A binder for this site on a pyridoxamine 5'-phosphate oxidase family protein from a Phycisphaerales bacterium faced a problem of mixed chemistry. Loops offered nonpolar side chains to cover and backbone groups to satisfy, but among them lay charged residues, which are costly to strip of water without supplying a partner.

The target sequence was: MALTPDVIRLIDESVLCWLATSSASGQPSVSPKEVFTPYNGDSIVIANIASPGSARNIRENPKACVSFINVFTQRGYQVSGDAMMLHQGDDEYPEIHRSLYVISGDDFPFKSAFRVMANDIKPIIAPRYRLFPQTTEQDQIESAMRTYGVQPRSS

The starting design, a 92-residue minibinder, was: MKKKKTIRFLFFDELDDLEEFYEELDELKKNGGTPEEIYEALAEFLEDFGLDVEEDEDVDVDHLPWLSEESKKAMKELAKEAIKLKREIEKQ

Predicted structure:
């Protein structure tokens, strides 16, 4: 299915995602990833930076779930579907590597990537938006700033 | 919108990953794994850390400054084993 503009926006706004995979026997693993971006309008690609457990799981059991949120607005998505490893030599890899490299830079080299197809997309949303429909994203940002003890930079 | 990020939070428990891989490698060897199978396992593991033994005989593990010194030492040993096996397979 196609990634909507809101899904793409929340990918961009999220500092990290959580990549859920499982072994052939069903043992789950949930691993944080910081280098991820939409690809081809139908998938999310993630750089494989030191993630042999995730890679093994996907090779054995090609299903994954990617979860991400903006922790200040408390909005995000869960994207689930078929998953695959991409390596140098795969036709799509040069474009995928380039897109991920924009994010990772030179300090975090990688030689493979994960691709997760958007077979199912579910919203993640703070309950306050539903219980009090007048709640704005600014309301939630201010609440989160209080929770984390932070404020915007003055400049 | 800017896509460039400062990388701040990665899962860096590579000592657990190494321990698990050594167990898998030992199991493969005990079960009669061929030099080709052992090489492929080594090459795949090293690739997950951005190390390419297919094209380089002297893999630069130190180019990965985010690895601990213990992990760098282990990766160098695994890379040496992979290259040695590659040479043996090519002699065949």
């Amino acid at each position: 299915m196609a990634l909507t503009p809101d899904v793409i926006r929340l990918i961009d706004e999220s500092v990290l995602c959580w990549l859920a995979t499982s072994s052939a026997s069903g043992q789950p693993s949930v691993s944080p990833k910081e280098v991820f971006t939409p690809y081809n309008g139908d998938s999310i690609v993630i750089a494989n930076i030191a993630s042999p457990g995730s890679a093994r799981n996907i090779r054995e059991n090609p299903k994954a779930c990617v979860s991400f949120i903006n922790v200040f607005t408390q909005r995000g998505y869960q994207v689930s579907g078929d998953a695959m490893m991409l390596h140098q030599g795969d036709d799509e890899y040069p474009e995928i590597h380039r897109s991920l490299y924009v994010i990772s830079g030179d300090d975090f080299p990688f030689k493979s990537a994960f691709r997760v197809m958007a077979n199912d997309i579910k919203p993640i949303i703070a309950p306050r938006y539903r219980l009090f429909p007048q709640t704005t994203e600014q309301d939630q940002i201010e609440s989160a700033m209080r929770t984390y003890g932070v404020q915007p930079r003055s400049s | 919108m800017k896509k460039k990020k400062t990388i701040r939070f990665l899962f860096f428990d590579e000592l657990d990953d190494l321990e698990e891989f050594y167990e898998e490698l030992d199991e493969l060897k005990k079960n009669g794994g061929t030099p080709e199978e052992i090489y492929e396992a080594l090459a795949e593991f090293l690739e997950d850390f951005g190390l390419d033994v297919e094209e380089d005989e002297d893999v630069d593990v130190d180019h990965l400054p985010w690895l601990s010194e213990e992990s760098k030492k282990a990766m160098k040993e695994l890379a040496k084993e992979a290259i040695k096996l590659k040479r043996e397979i090519e002699k065949q």

All structures and outcomes described here were computed, and none was measured.

At the outset, the binder's N-terminal loop ran past target Leu16, Pro32, Glu34 and Phe108. Its first two helices met target Pro52 and presented carboxylates to target Arg56 and Arg59. Each step mutated the best design so far, the incumbent, and only improvements were carried forward.

The Met1His, Glu44Asp and Gly50Val variant, set against the starting design, was a weaker predicted binder. Binder Glu44 had formed a salt bridge with target Arg59, while Gly50 had grazed target Pro109, Phe110 and Lys111. The variant could not be placed reliably on the target, so no new contacts were available to explain the loss.

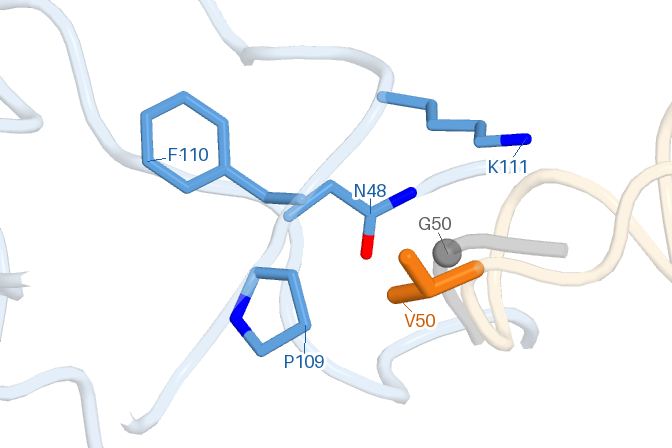
Gly50Val beside target Asn48, Pro109, Phe110 and Lys111, with the old residue gray, the new one orange and target residues blue. Here and below, any dashes link polar atoms that lie close in one sampled model; the text goes by what most predictions agree on, which may be fewer bonds.

In the second step, Leu10Gln, Asp48Ser and Gly50Ala were predicted to strengthen binding. Where leucine had made little contact, binder Gln10 hydrogen-bonded to the target backbone at Ile49 and Ala50. Binder Ser48 gave up a salt bridge to target Arg59 but kept the hydrogen bonds to target Asn48 and Ala50, and the new methyl group at binder position 50 rested on target Pro109 and Phe110. These gains plausibly outweighed the lost charge pairing. All three mutations entered the incumbent.

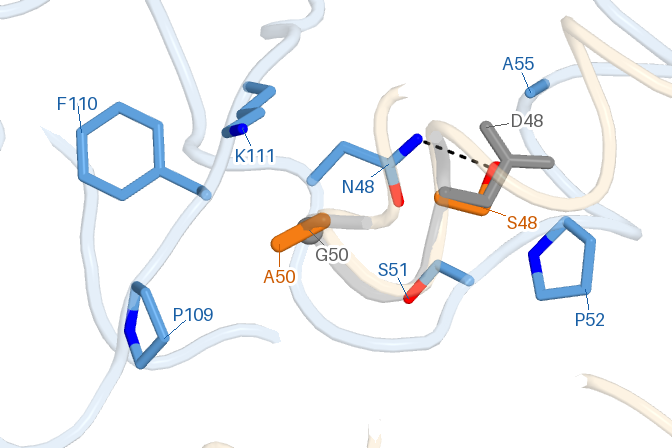
Asp48Ser and Gly50Ala with target Asn48, Pro52, Pro109 and Phe110.

Ile7Val with Ala50Val destabilized the modelled complex. The shorter binder Val7 retained target Phe108 but lost Glu34. Binder Val50 exchanged target Phe110 for Lys111, and Gln10 lost its bond to target Ile49. Valine at position 50 had now accompanied two setbacks, suggesting that a branched side chain fitted poorly there.

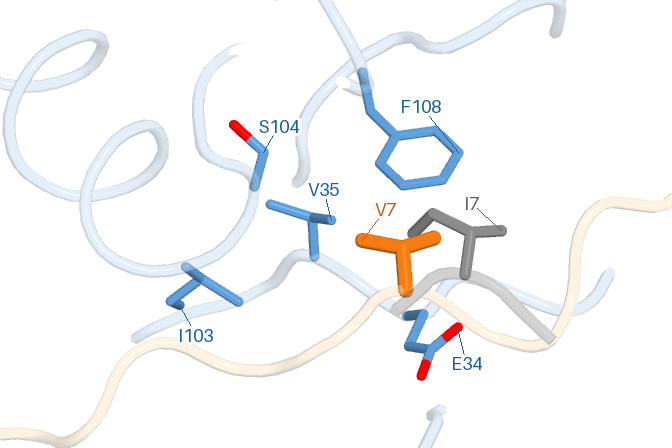
Ile7Val with target Glu34, Val35, Ile103 and Phe108.

When Lys4Pro and Lys5Glu were applied, binding was expected to persist about unchanged. Binder Lys5 had hydrogen-bonded to the backbone of target Ser14, Val15, Glu34 and Ile103, whereas glutamate found no lasting partner. Binder Pro4 settled against target Ile103, perhaps in partial compensation. Neither mutation was kept.

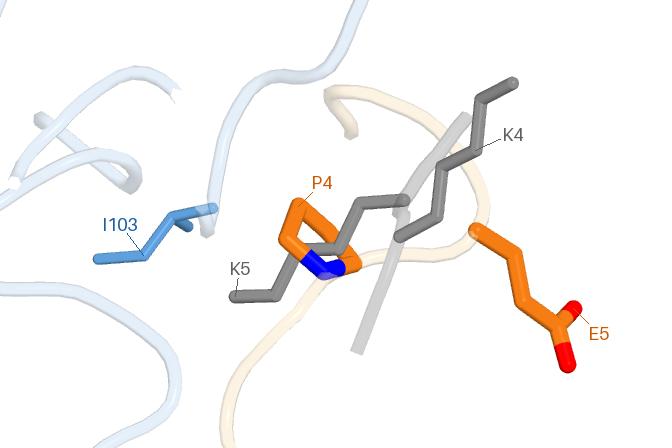
Lys5Glu and Lys4Pro near target Ile103, with the old binder laid onto the new pose.

Glu44Asn and Phe49Tyr gave a better predicted binder. Binder Asn44 still lay against target Arg59, while the salt bridge passed to binder Glu47. Tyr49 covered target Ala50 and Pro52 as phenylalanine had. Elsewhere, binder Gln10 gained a hydrogen bond to target Ser51 and binder Phe12 reached target Ala50, so the benefit may have been indirect. This variant became the incumbent.

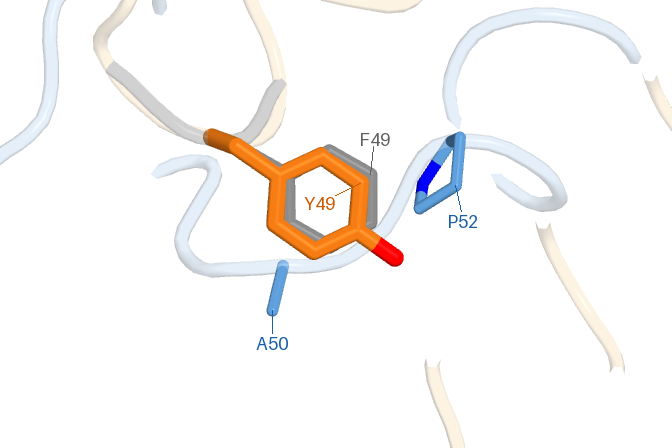
Phe49Tyr with target Ala50 and Pro52.

The mutant carrying Lys3Met, Tyr49Met and Leu64Arg was computed to be affinity-reducing. Binder Met49 touched the same target residues as tyrosine, but with a flexible chain in place of a rigid ring. Binder Arg64 stayed on target Pro109 while bringing a positive charge close to target Lys111. Either the missing ring or the repulsion could have been responsible.

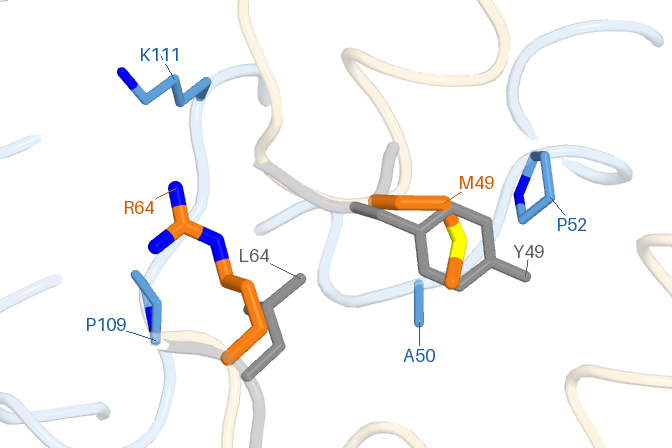
Tyr49Met and Leu64Arg with target Ala50, Pro52, Pro109 and Lys111.

The Lys4Pro, Ile7Leu, Phe9Ala and Asp26Ala variant, set against the incumbent, was predicted to be an equivalent binder. Binder Leu7 retained target Ile49 and Phe108, trading Val35 for Glu34. Ala9 lost the ring's packing against target Leu16 and Glu34 but preserved the backbone hydrogen bond to Glu34, which suggested that the ring was dispensable. The incumbent stood.

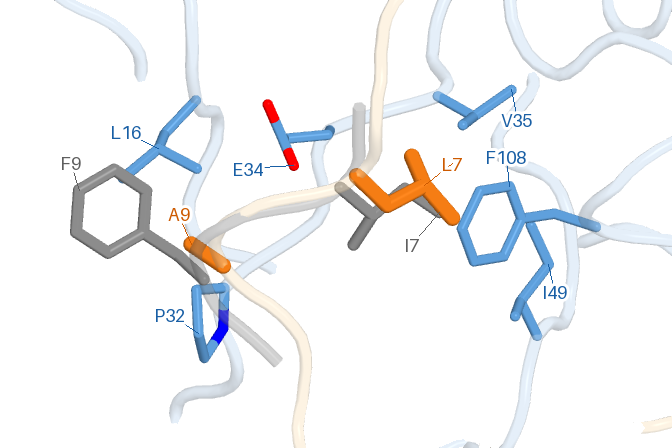
Ile7Leu and Phe9Ala with target Leu16, Glu34, Ile49 and Phe108.

In the eighth step, Met1Gly, Lys5Gly, Ile7Leu and Lys91Ala were predicted to leave binding much as it was. Binder Gly5 lost lysine's bonds to target Val15 and Glu34 but kept the backbone pairing with target Ile103, which needed no side chain. Binder Gly1 gained a backbone bond to target Asp12. The side chain at position 5 again appeared expendable, and nothing was carried forward.

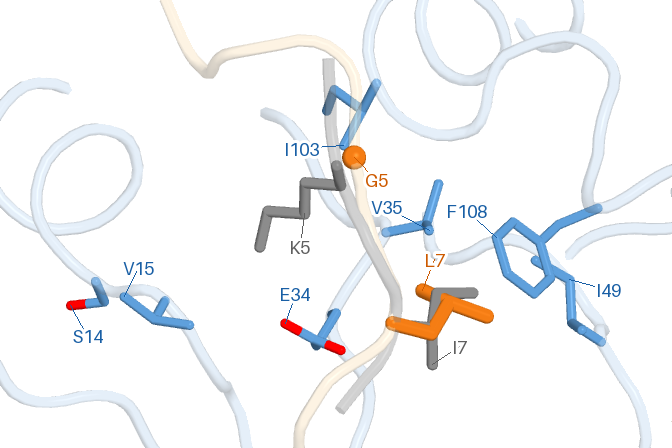
Lys5Gly and Ile7Leu with target Val15, Glu34, Ile103 and Phe108.

Thr6Lys, Glu47Gln, Asp56Lys and His63Gln left the modelled complex about as stable as before. Neutral Gln47 on the binder surrendered the salt bridge to target Arg59 and the hydrogen bond to target His87, while still leaning on target Lys111 and Ser112. Those polar links apparently contributed little on balance, as often happens where water competes.

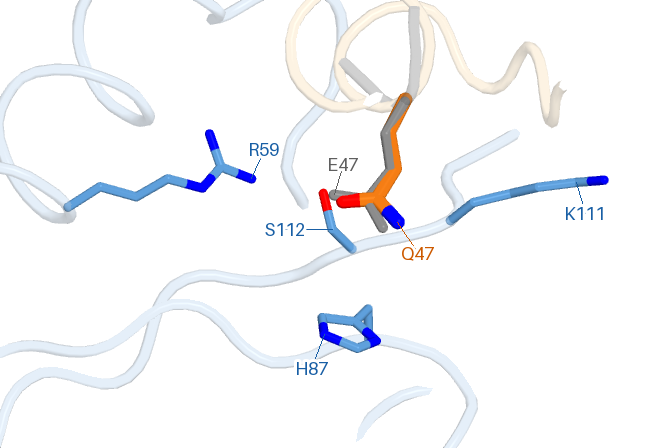
Glu47Gln with target Arg59, His87, Lys111 and Ser112.

When Gln10Phe and Phe45Ile were applied, the hold on the target was expected to weaken. Binder Phe10 replaced hydrogen bonds to target Ile49 and Ser51 with packing against Ile49, and binder Phe12 left target Ala50. Binder Ile45 still touched target Pro52, but without the flat aromatic face that suits a proline ring. Bulk at position 10 and poorer packing at 45 were both plausible causes.

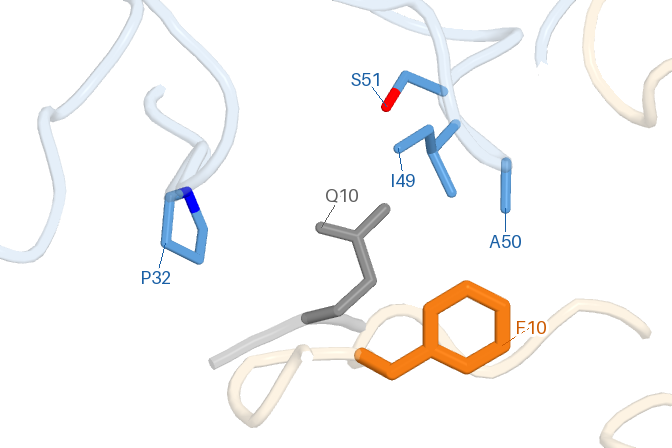
Gln10Phe with target Pro32, Ile49, Ala50 and Ser51.

The mutant combining Met1Arg, Ile7Val, Phe9Arg and Glu47Asp was computed to be affinity-neutral. The binder shifted, taking Val7 onto target Ile103 and Ser104. Binder Arg9 kept the backbone bond to target Glu34, and the shorter Asp47 still reached target Arg59 and His87. Binder Gln10 lost its hydrogen bonds without net penalty, which argued against their being essential. The incumbent was retained.

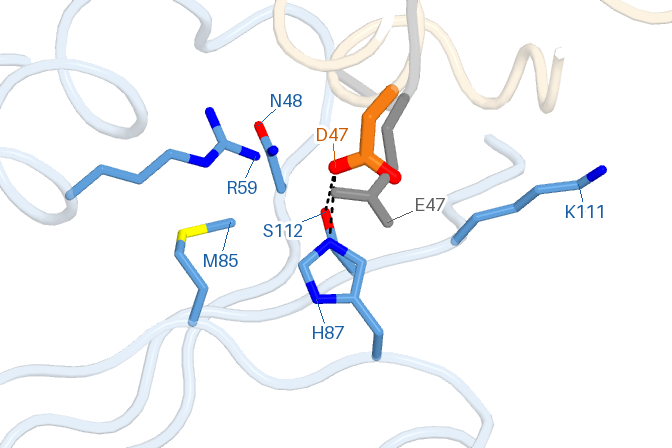
Glu47Asp with target Arg59, His87, Lys111 and Ser112.

Ile7Leu, Phe9Ala, Leu15Lys and Asp56Asn made a better predicted binder. Binder Leu7 now lay against target Glu34, and Ala9 left target Leu16 and Glu34 for Phe108. Neither binder Lys15 nor Asn56 engaged the target steadily, but binder Glu55 gained a salt bridge to target Lys111. Because the first two mutations had been neutral in other company, the difference may have come from outside the interface, perhaps through rearrangement of the loop bearing Glu55. All four were adopted.

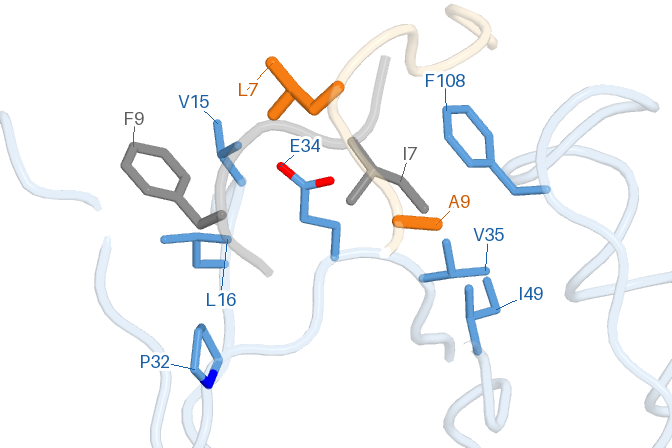
Ile7Leu and Phe9Ala with target Leu16, Pro32, Glu34 and Phe108.

The Lys4Thr, Glu24Asp, Phe45Ser and Glu55Asp variant, set against this incumbent, was a far weaker predicted binder. Binder Ser45 scarcely reached target Pro52, which also lost contact with binder Asp17. Asp24 preserved the salt bridge to target Arg56, but Asp55 lost the one to target Lys111, and Thr4 left target Gly105. Uncovering the proline and breaking the lysine pairing probably both mattered.

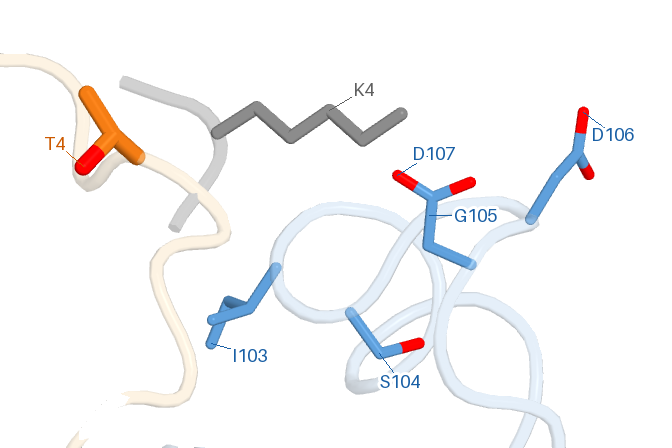
Lys4Thr with target Ile103, Ser104, Gly105 and Asp107.

In the fourteenth step, Phe11Leu, Asp17Tyr and His63Gln were predicted to weaken binding. Binder Phe11 had spanned target Leu16, Pro32 and Glu34, whereas leucine held none of them steadily. Binder Tyr17 and Gln63 remained on target Pro52 and Pro109, respectively, leaving the lost ring as the likeliest cause.

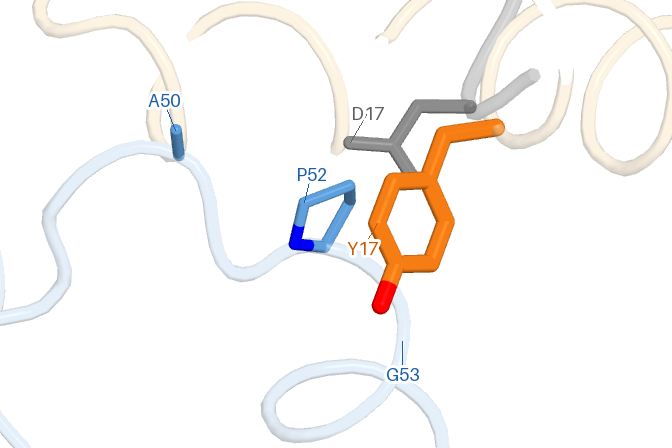
Asp17Tyr with target Ala50, Pro52 and Gly53.

Lys4Pro, Lys5Leu, Tyr49Phe and Glu55Lys destabilized the modelled complex. Binder Leu5 exchanged lysine's hydrogen bonds for packing against target Ser104 and Phe108, while Phe49 kept tyrosine's contacts. Charge reversal at binder position 55 abolished the salt bridge to target Lys111. Since position 5 had tolerated earlier substitutions, the broken bridge was the stronger suspect.

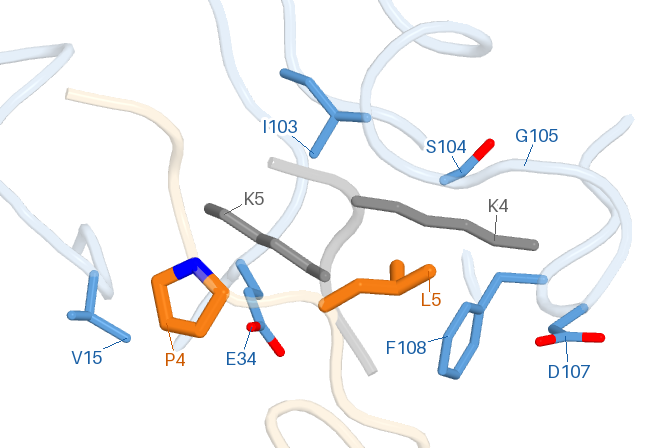
Lys5Leu and Lys4Pro with target Val15, Glu34, Ser104 and Phe108.

The mutant bearing Ala9Leu, Phe11Gly, Asn44Leu and Ala50Gly was computed to be strongly affinity-reducing. Both leucines gained contacts, but binder Gly11 all but abandoned the patch around target Pro32, and Gly50 released target Pro109 and Phe110. Binder Glu55 also parted from target Lys111. The glycines probably removed useful packing and loosened their loops.

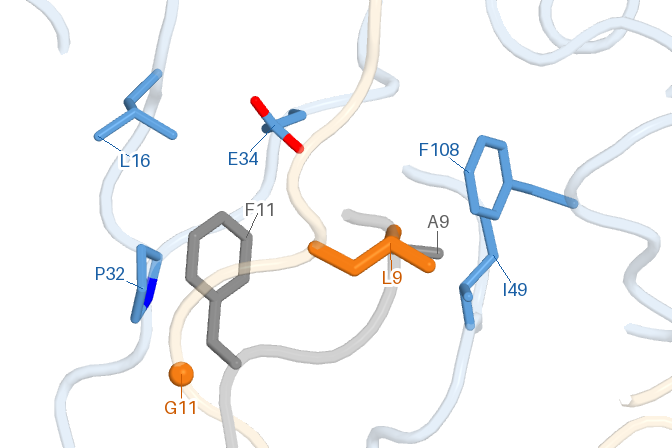
Ala9Leu and Phe11Gly with target Leu16, Pro32, Glu34, Ile49 and Phe108.

The best design overall was that of the twelfth step, predicted to bind far better than the start and with a confidently modelled interface. It carried Ile7Leu, Phe9Ala, Leu10Gln, Leu15Lys, Glu44Asn, Asp48Ser, Phe49Tyr, Gly50Ala and Asp56Asn.

Its sequence was: MKKKKTLRAQFFDEKDDLEEFYEELDELKKNGGTPEEIYEALANFLESYALDVEENEDVDVDHLPWLSEESKKAMKELAKEAIKLKREIEKQ

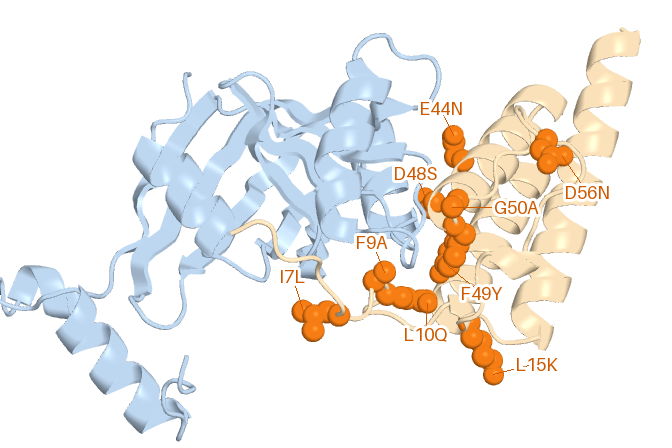
The whole final complex, with the target pale blue, the binder pale orange and side chains that differ from the start as orange spheres.

Because mutations always came in groups, the preferences of single positions remained inferences. The predictions favored aromatic rings at binder positions 45 and 49 over target Pro52, and at 11 against target Leu16, Pro32 and Glu34. They favored alanine at binder position 50 against target Pro109 and Phe110, glutamate at 55 opposite target Lys111, and compact, neutral polar residues at 44 and 48 beside target Arg59 and Asn48. Binder positions 5, 7, 9 and 47 were more permissive. Designs fared worse in the predictions when they lost a ring at 11, 45 or 49, put valine or glycine at 50 or phenylalanine at 10, shortened Glu55 or reversed its charge, or brought a positive charge close to target Lys111.